The target is a bacterial DUF3768 domain-containing protein: MASRGEDTCARNSDRQAQIRALNDRLRTVHRGGQMAATQGVCSLGIGVVPLILKAVSEFSDFTPDNDPYGEHDFGALWVEGHHVYWKVDYYDRNLIYGSPDPANPEVTTRVLTIMLASEY

The starting design is a 65-residue minibinder: GGVEEYERRDEDYKEVLHVHEEPQELHGEEKILPIIDVYRYDLEKDGEPVPIRLIVLSPEELAAQ

Predicted starting complex, target first:
Amino acid sequence: MASRGEDTCARNSDRQAQIRALNDRLRTVHRGGQMAATQGVCSLGIGVVPLILKAVSEFSDFTPDNDPYGEHDFGALWVEGHHVYWKVDYYDRNLIYGSPDPANPEVTTRVLTIMLASEY
Amino acid sequence: GGVEEYERRDEDYKEVLHVHEEPQELHGEEKILPIIDVYRYDLEKDGEPVPIRLIVLSPEELAAQ
């Protein structure tokens, strides 16, 4: 008499938590994916880039409005008077298509990109 | 490219700006992209700081994501 619908809901929540953990690891300790920044971010001046990386690493302002799926895959913040966005994208291992399973790091290339809000 | 270096007083992060170009695979293609190495000194491997390699994206490359 077990319901398959209940198992599907529980596994969706587990999947979202797995994605969140992988995204948080990349954001906070820069492991498990690739890091990128736009030319606009890099042009802000010597020494601003590490401040932006630190601020992104410390970002915690996730709300249901800005993070409705709980994946921690996007954020916006002010660093040194600059409005900065960051996002995580999920690709396959060949970087050709989207990941077949973003919860599985063995089939995913995860990329965190930092950009100016004006570039979004 | 040139190499620009500086050191900030933030003990967790120091920027050693190594602006160089390397072949990188992006979207199934090998491209020559700028790289910035940024060091985080609370993260080490074999007693050496490990750089955060930032791939620098042009507006076109950003839009392709």
């Amino acid at each position: 008499m077990a319901s398959r619908g209940e198992d599907t809901c529980a596994r969706n929540s587990d999947r979202q938590a797995q994605i969140r953990a992988l995204n948080d690891r990349l954001r906070t300790v820069h492991r498990g994916g690739q890091m990128a920044a736009t030319q606009g971010v890099c042009s802000l001046g010597i020494g601003v880039v590490p401040l932006i990386l630190k601020a992104v690493s410390e970002f915690s302002d996730f709300t249901p409005d800005n993070d409705p799926y709980g994946e921690h895959d996007f954020g916006a913040l002010w660093v040194e008077g600059h409005h900065v966005y960051w996002k995580v994208d999920y690709y396959d291992r060949n970087l050709i298509y989207g990941s077949p399973d973003p919860a599985n790091p063995e089939v995913t290339t995860r990329v965190l990109t930092i950009m100016l809000a004006s570039e979004y | 490219g040139g190499v620009e270096e500086y050191e900030r007083r933030d003990e967790d992060y120091k920027e050693v700006l190594h602006v160089h170009e390397e072949p990188q695979e992006l979207h199934g293609e090998e491209k020559i992209l700028p790289i910035i190495d940024v060091y985080r000194y609370d993260l080490e491997k074999d007693g050496e700081p490990v750089p955060i390699r930032l791939i620098v994206l042009s507006p076109e490359e950003l839009a392709a994501q």

The binder's fourth strand pairs with the target through backbone hydrogen bonds to target M35, A37 and Q39. Side chains from the binder's sheet cover a helical surface that includes target C42, I46, G47, P50, L53 and K54, while a short binder helix reaches target T38, M115 and E119. All structures and outcomes here are computed predictions, and none comes from an assay.

Q: Binder D10, on the first strand, has no steady contact with the target. If you try D10V, what outcome for binding do you anticipate?

A: Essentially no predicted change. Valine rests against target L51, but this added nonpolar contact brings no clear benefit here, and the starting design remains the parent sequence.

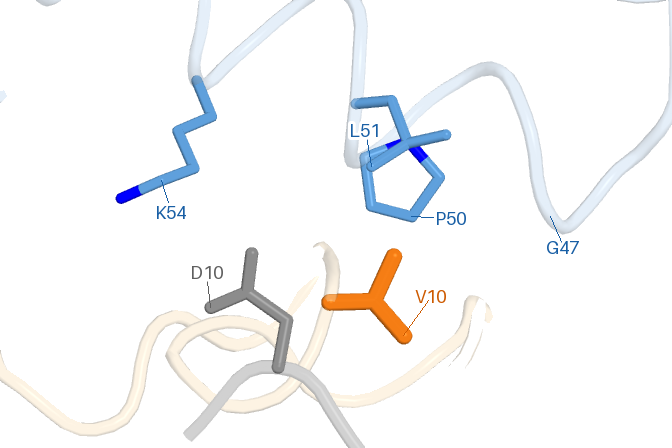
D10V is shown near target G47, P50, L51 and K54, with the old side chain gray, the new one orange and target residues blue. Throughout, dashed lines are the polar contacts of just the one model drawn; the text counts only contacts that most of the models share.

Q: Binder D12, in a loop, forms a salt bridge with target K54. Is D12E a replacement you would regret ordering?

A: Not really; predicted binding is about the same. The longer glutamate keeps the salt bridge and also lies against the lysine, so either acid seems to serve. D12 stays.

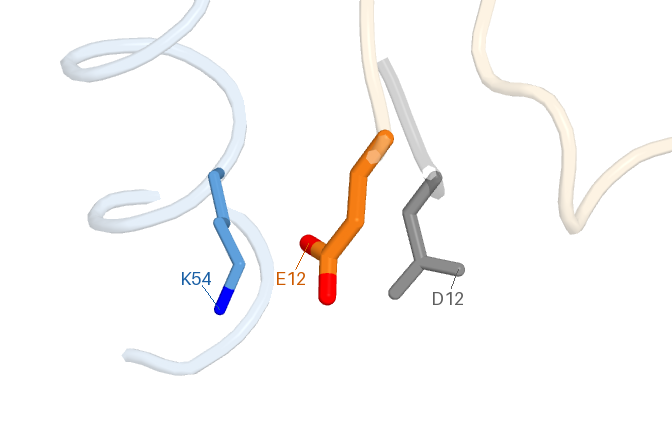
D12E is shown beside target K54.

Q: Binder Y13, on the second strand, hydrogen-bonds to target H30 and touches target P50, L53 and K54. Does Y13F strengthen or weaken the complex?

A: It does neither in the model. Phenylalanine keeps the packing but lacks the hydroxyl, which suggests that the hydrogen bond contributes little. The parent sequence is unchanged.

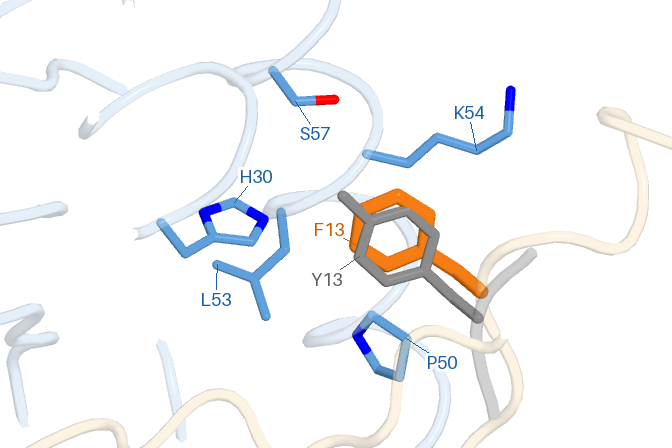
Y13F is shown among target H30, P50, L53 and K54.

Q: Up, down or flat: how does Y13W, a larger ring in place of that same tyrosine, affect predicted binding?

A: Flat. Tryptophan lies against target H30, L53 and K54, giving up the hydrogen bond and the contact with target P50. The position appears tolerant of different aromatic rings, and Y13 stays.

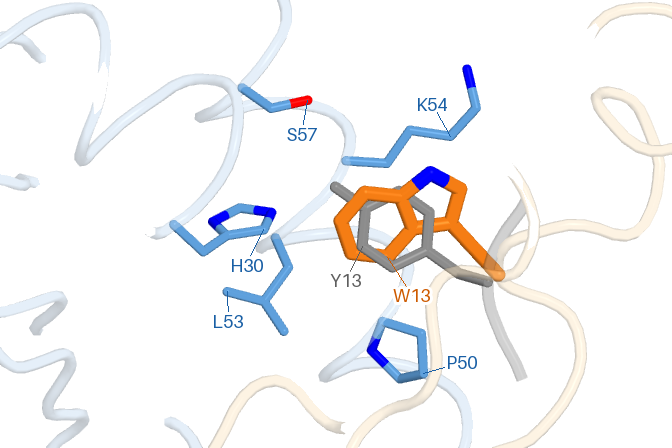
Y13W is shown among target H30, P50, L53 and K54.

Q: Binder I36, on the third strand, sits against target C42. True or false: I36M boosts affinity?

A: True, predicted affinity goes up, and M36 enters the parent sequence. Methionine touches target V49 as well as C42, probably because its longer, flexible chain reaches further along this nonpolar patch. Elsewhere, binder L17 gains contact with target P50, while binder Y13 loses its packing against target P50, L53 and K54.

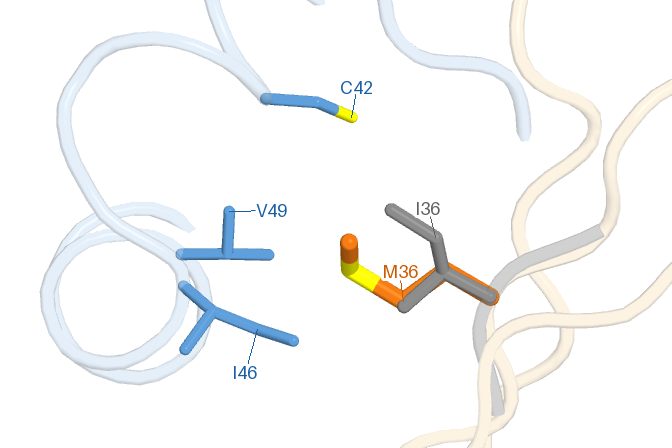
I36M is shown with target C42, I46 and V49.

Q: Binder L54, on the fourth strand, touches target M35 and L53, and binder L62, in the helix, touches target T38 and E119. How do L54F and L62R together change affinity?

A: They are predicted to lower it, and both are dropped. The phenylalanine adds contacts with target A36 and I114. The arginine touches target T38 and M115 and hydrogen-bonds to the backbone of target E119, but brings its positive charge close to target K87. Charge repulsion or crowding by the ring could be responsible; this round cannot separate them.

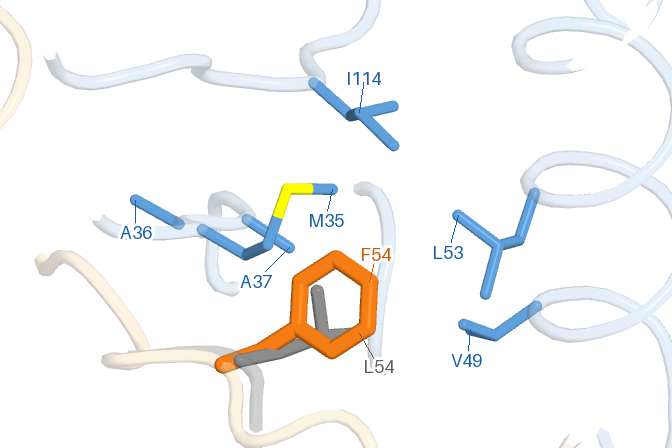
L54F is shown with target M35, A36, L53 and I114.

Q: Binder P59, in the helix, only grazes target Q39. What do you anticipate from P59I?

A: A large decline in predicted binding. The binder adopts a different pose, with the isoleucine against target H30 and L53. Proline restricts the backbone and may help set the helix's direction after the fourth strand, so it could matter despite making little contact. P59 stays.

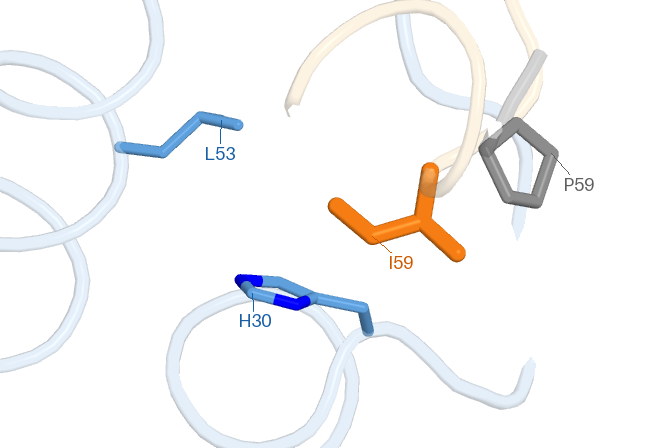
P59I is shown with target H30 and L53, with the old binder laid onto the new pose.

Q: Two binder loop residues make only glancing contact, G28 with target L95 and I96, and S58 with target Q39. Would you regret ordering G28Y with S58P?

A: Probably; predicted binding gets far worse, and neither is kept. The tyrosine meets target L95, the proline still only brushes target Q39, and the pose shifts. Removing a flexible glycine or adding a rigid proline could strain a loop, but neither replacement is tested alone.

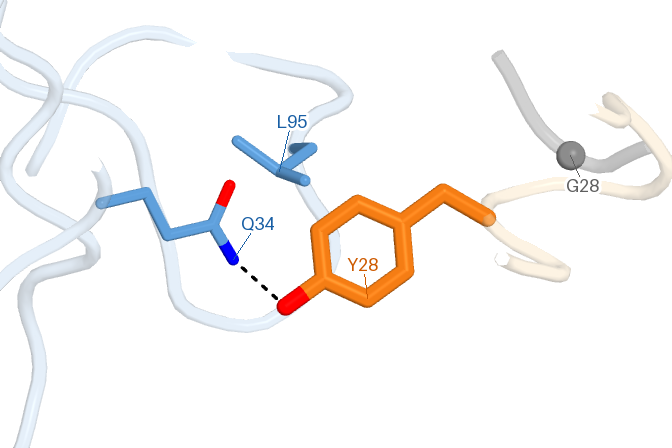
G28Y is shown with target Q34 and L95, with the old binder laid onto the new pose.

Q: Binder R8, on the first strand, has no steady target contact, and binder E15, on the second, touches target P50. Do R8Y and E15Y together strengthen or weaken the complex?

A: They strengthen the modelled complex, and both join the parent sequence. Binder Y8 lies over target G47, and binder Y15 against target P50. Glycine and proline offer surfaces that flat rings can cover well, which may explain the gain, though this round credits only the pair.

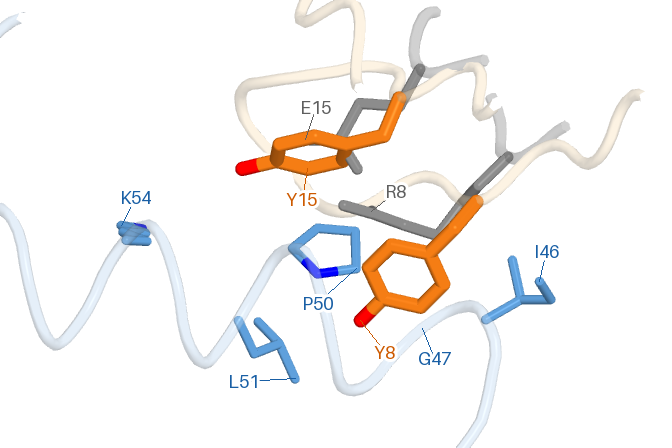
R8Y and E15Y are shown with target I46, G47, P50, L51 and K54.

Q: In this parent sequence, binder D10 just brushes target K54. Up, down or flat: how does D10V affect predicted binding now?

A: Up, and V10 is carried forward. Valine touches target L51 and K54. Binder Y8 also reaches target I46, binder E11 forms a salt bridge with target K54, and the backbone of binder P51 hydrogen-bonds to target R31. The same replacement is neutral in the starting design, so its value seems to depend on the intervening changes, perhaps the nearby tyrosines.

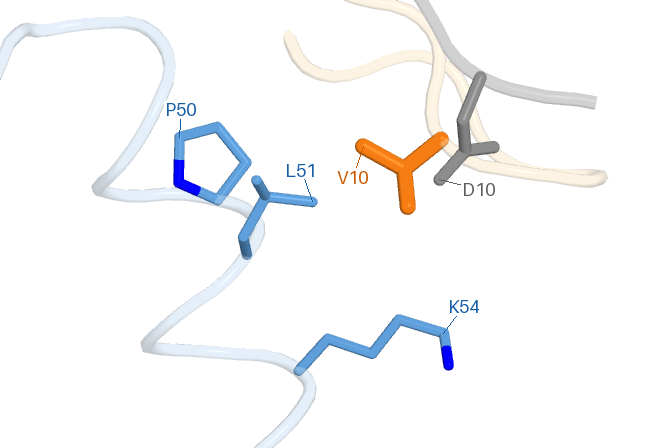
D10V is shown with target P50, L51 and K54.

Q: Binder Y8 covers target I46 and G47 and hydrogen-bonds to that glycine's backbone, while binder R53, on the fourth strand, grazes target M35. True or false: Y8V with R53L boosts affinity?

A: False; predicted affinity goes down, so the parent sequence stands. Valine touches target G47 and P50 but loses the hydrogen bond and the contact with target I46. Leucine still hardly reaches target M35. Losing the tyrosine is a plausible cause, although R53L may contribute.

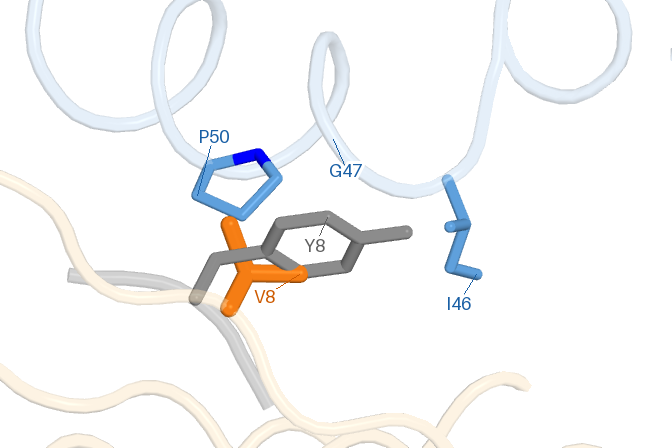
Y8V is shown with target I46, G47 and P50.

Q: Binder L57, on the fourth strand, rests on target A36 and shares backbone hydrogen bonds with target A37 and Q39. How does L57M change affinity?

A: It lowers predicted affinity, and L57 stays. Methionine keeps those contacts, though binder P51 loses its hold on target R31. The local contacts do not explain the decline; leucine's less flexible shape may simply fit better.

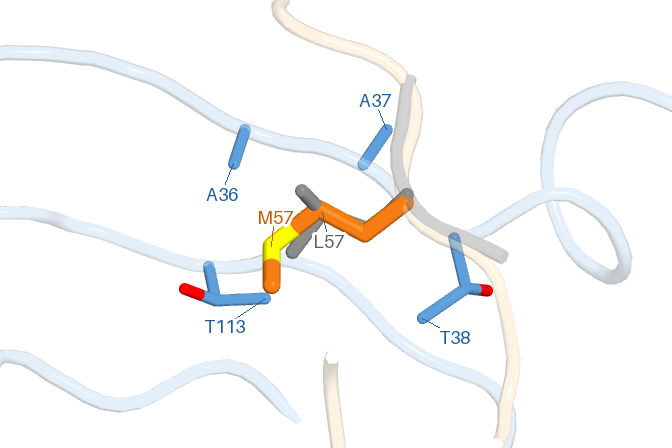
L57M is shown with target A36, A37, T38 and T113.

Q: Binder I55, on the same strand, pairs its backbone with target M35 and A37. What do you anticipate from I55L?

A: A decline in predicted binding, so it is set aside. Leucine keeps the pairing and touches target Q34, while binder P51 parts from target R31. Isoleucine branches at its beta carbon, which favors strand geometry, and leucine may support the strand less well.

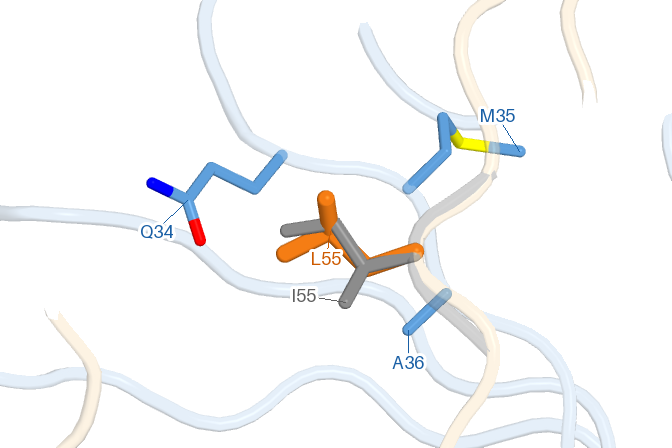
I55L is shown with target Q34, M35 and A36.

Q: Binder Y15 lies against target P50. Would you regret ordering Y15E, which restores the starting residue?

A: Probably; predicted binding gets far worse, and Y15 stays. Glutamate still touches the proline, but binder V10 loses target K54 and binder P51 loses target R31. This round isolates position 15, where a broad ring likely covers the nonpolar proline better than a charged side chain can.

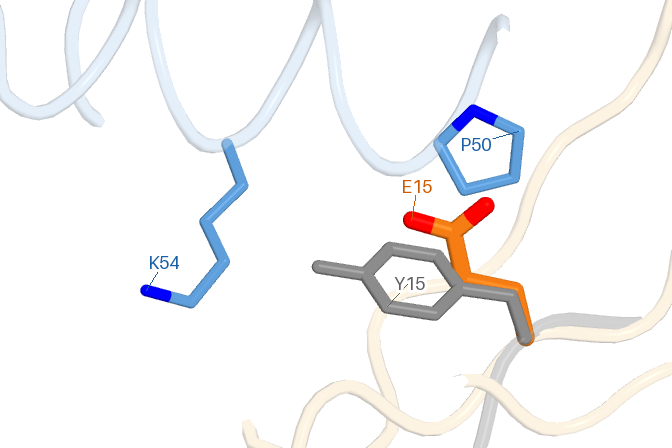
Y15E is shown with target P50 and K54.

Q: Binder V56, on the fourth strand, touches target Q39 and C42. Does V56I strengthen or weaken the complex?

A: Neither, by the prediction, so V56 remains. Isoleucine keeps both contacts, while binder M36 trades target C42 for target I46. There seems to be room for a slightly larger beta-branched residue, but no reward.

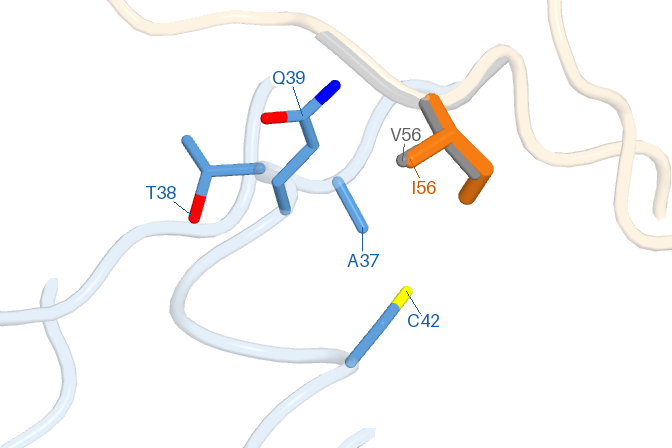
V56I is shown with target A37, T38, Q39 and C42.

Q: Return to binder I55 and its backbone bonds to target M35 and A37. Up, down or flat: how does I55W affect predicted binding?

A: Down, and I55 stays. Tryptophan preserves the pairing and touches target A36, but binder M36 loses target C42. Like leucine, it adds a contact yet fares worse, consistent with a preference for beta branching here.

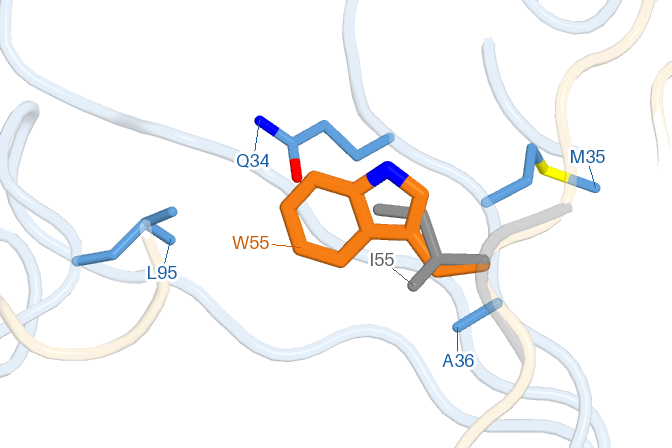
I55W is shown with target Q34, M35, A36 and L95.

Q: Binder E25, on the second strand, only skims target L95. True or false: E25M boosts affinity?

A: False; predicted affinity stays level, and E25 is retained. Methionine makes the same marginal contact, so this position is probably too peripheral for the change to matter.

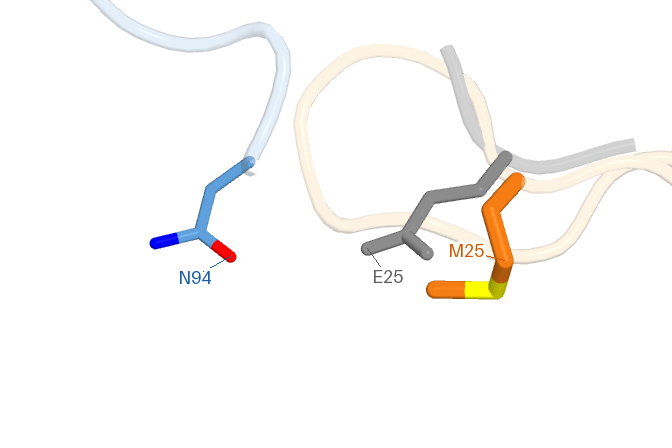
E25M is shown near target N94.

Q: Binder R53 has just a faint contact with target M35. How does R53W change affinity?

A: It is expected to lower it, so R53 stays. Tryptophan gains no real contact of its own, and binder P51 loses target R31. That loss also accompanies the neutral V56I, so the contacts leave this decline unexplained.

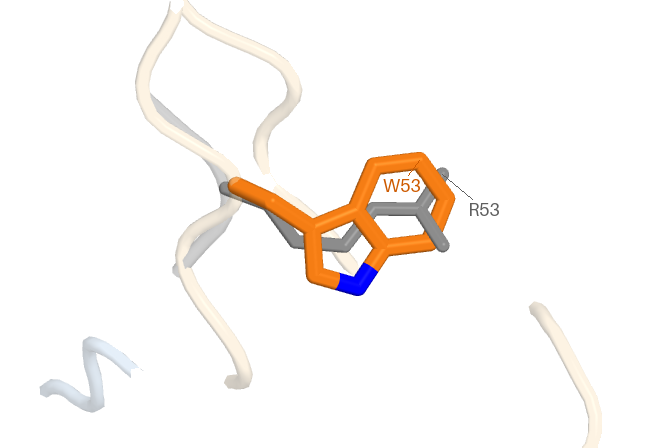
R53W is shown with no target residue close enough to be drawn.

Q: Binder L17, on the second strand, sits against target P50. What do you anticipate from L17E?

A: A large decline in predicted binding, and L17 is kept. Glutamate still reaches the proline, but probably pays heavily for shedding water beside a nonpolar surface that offers its charge no partner.

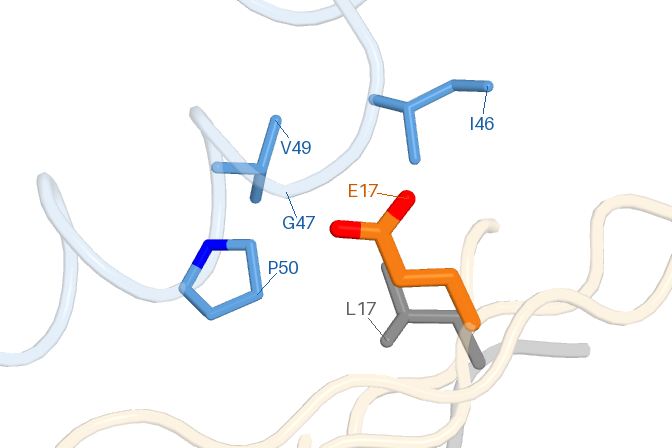
L17E is shown with target I46, G47, V49 and P50.

The best design carries R8Y, D10V, E15Y and I36M, and is predicted to bind far better than the start: GGVEEYEYRVEDYKYVLHVHEEPQELHGEEKILPIMDVYRYDLEKDGEPVPIRLIVLSPEELAAQ

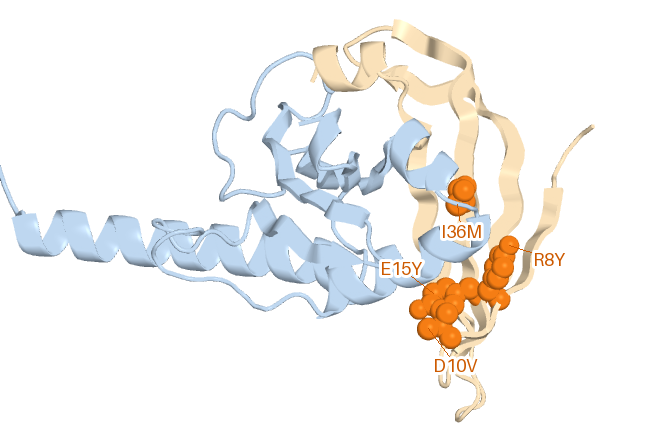
The final complex is shown with the target pale blue, the binder pale orange and the side chains that differ from the start as orange spheres.

The predictions favor a binder that covers the target's helical surface with aromatic and nonpolar side chains. That means binder Y15 and L17 against target P50, a flexible M36 reaching target C42 and V49, and, once the other replacements are present, V10 against target L51 and K54. Binder Y8 appears to suit target I46 and G47, although it is never changed alone.

They also favor keeping the fourth strand paired with target M35, A37 and Q39, with isoleucine at binder position 55, valine or isoleucine at 56 and leucine at 57, and with binder R53 and P59 retained on either side. They argue most strongly against glutamate at binder position 15 or 17, against P59I, and against G28Y combined with S58P. Extra bulk along the paired strand brings no predicted gain in these rounds, even when it adds contacts.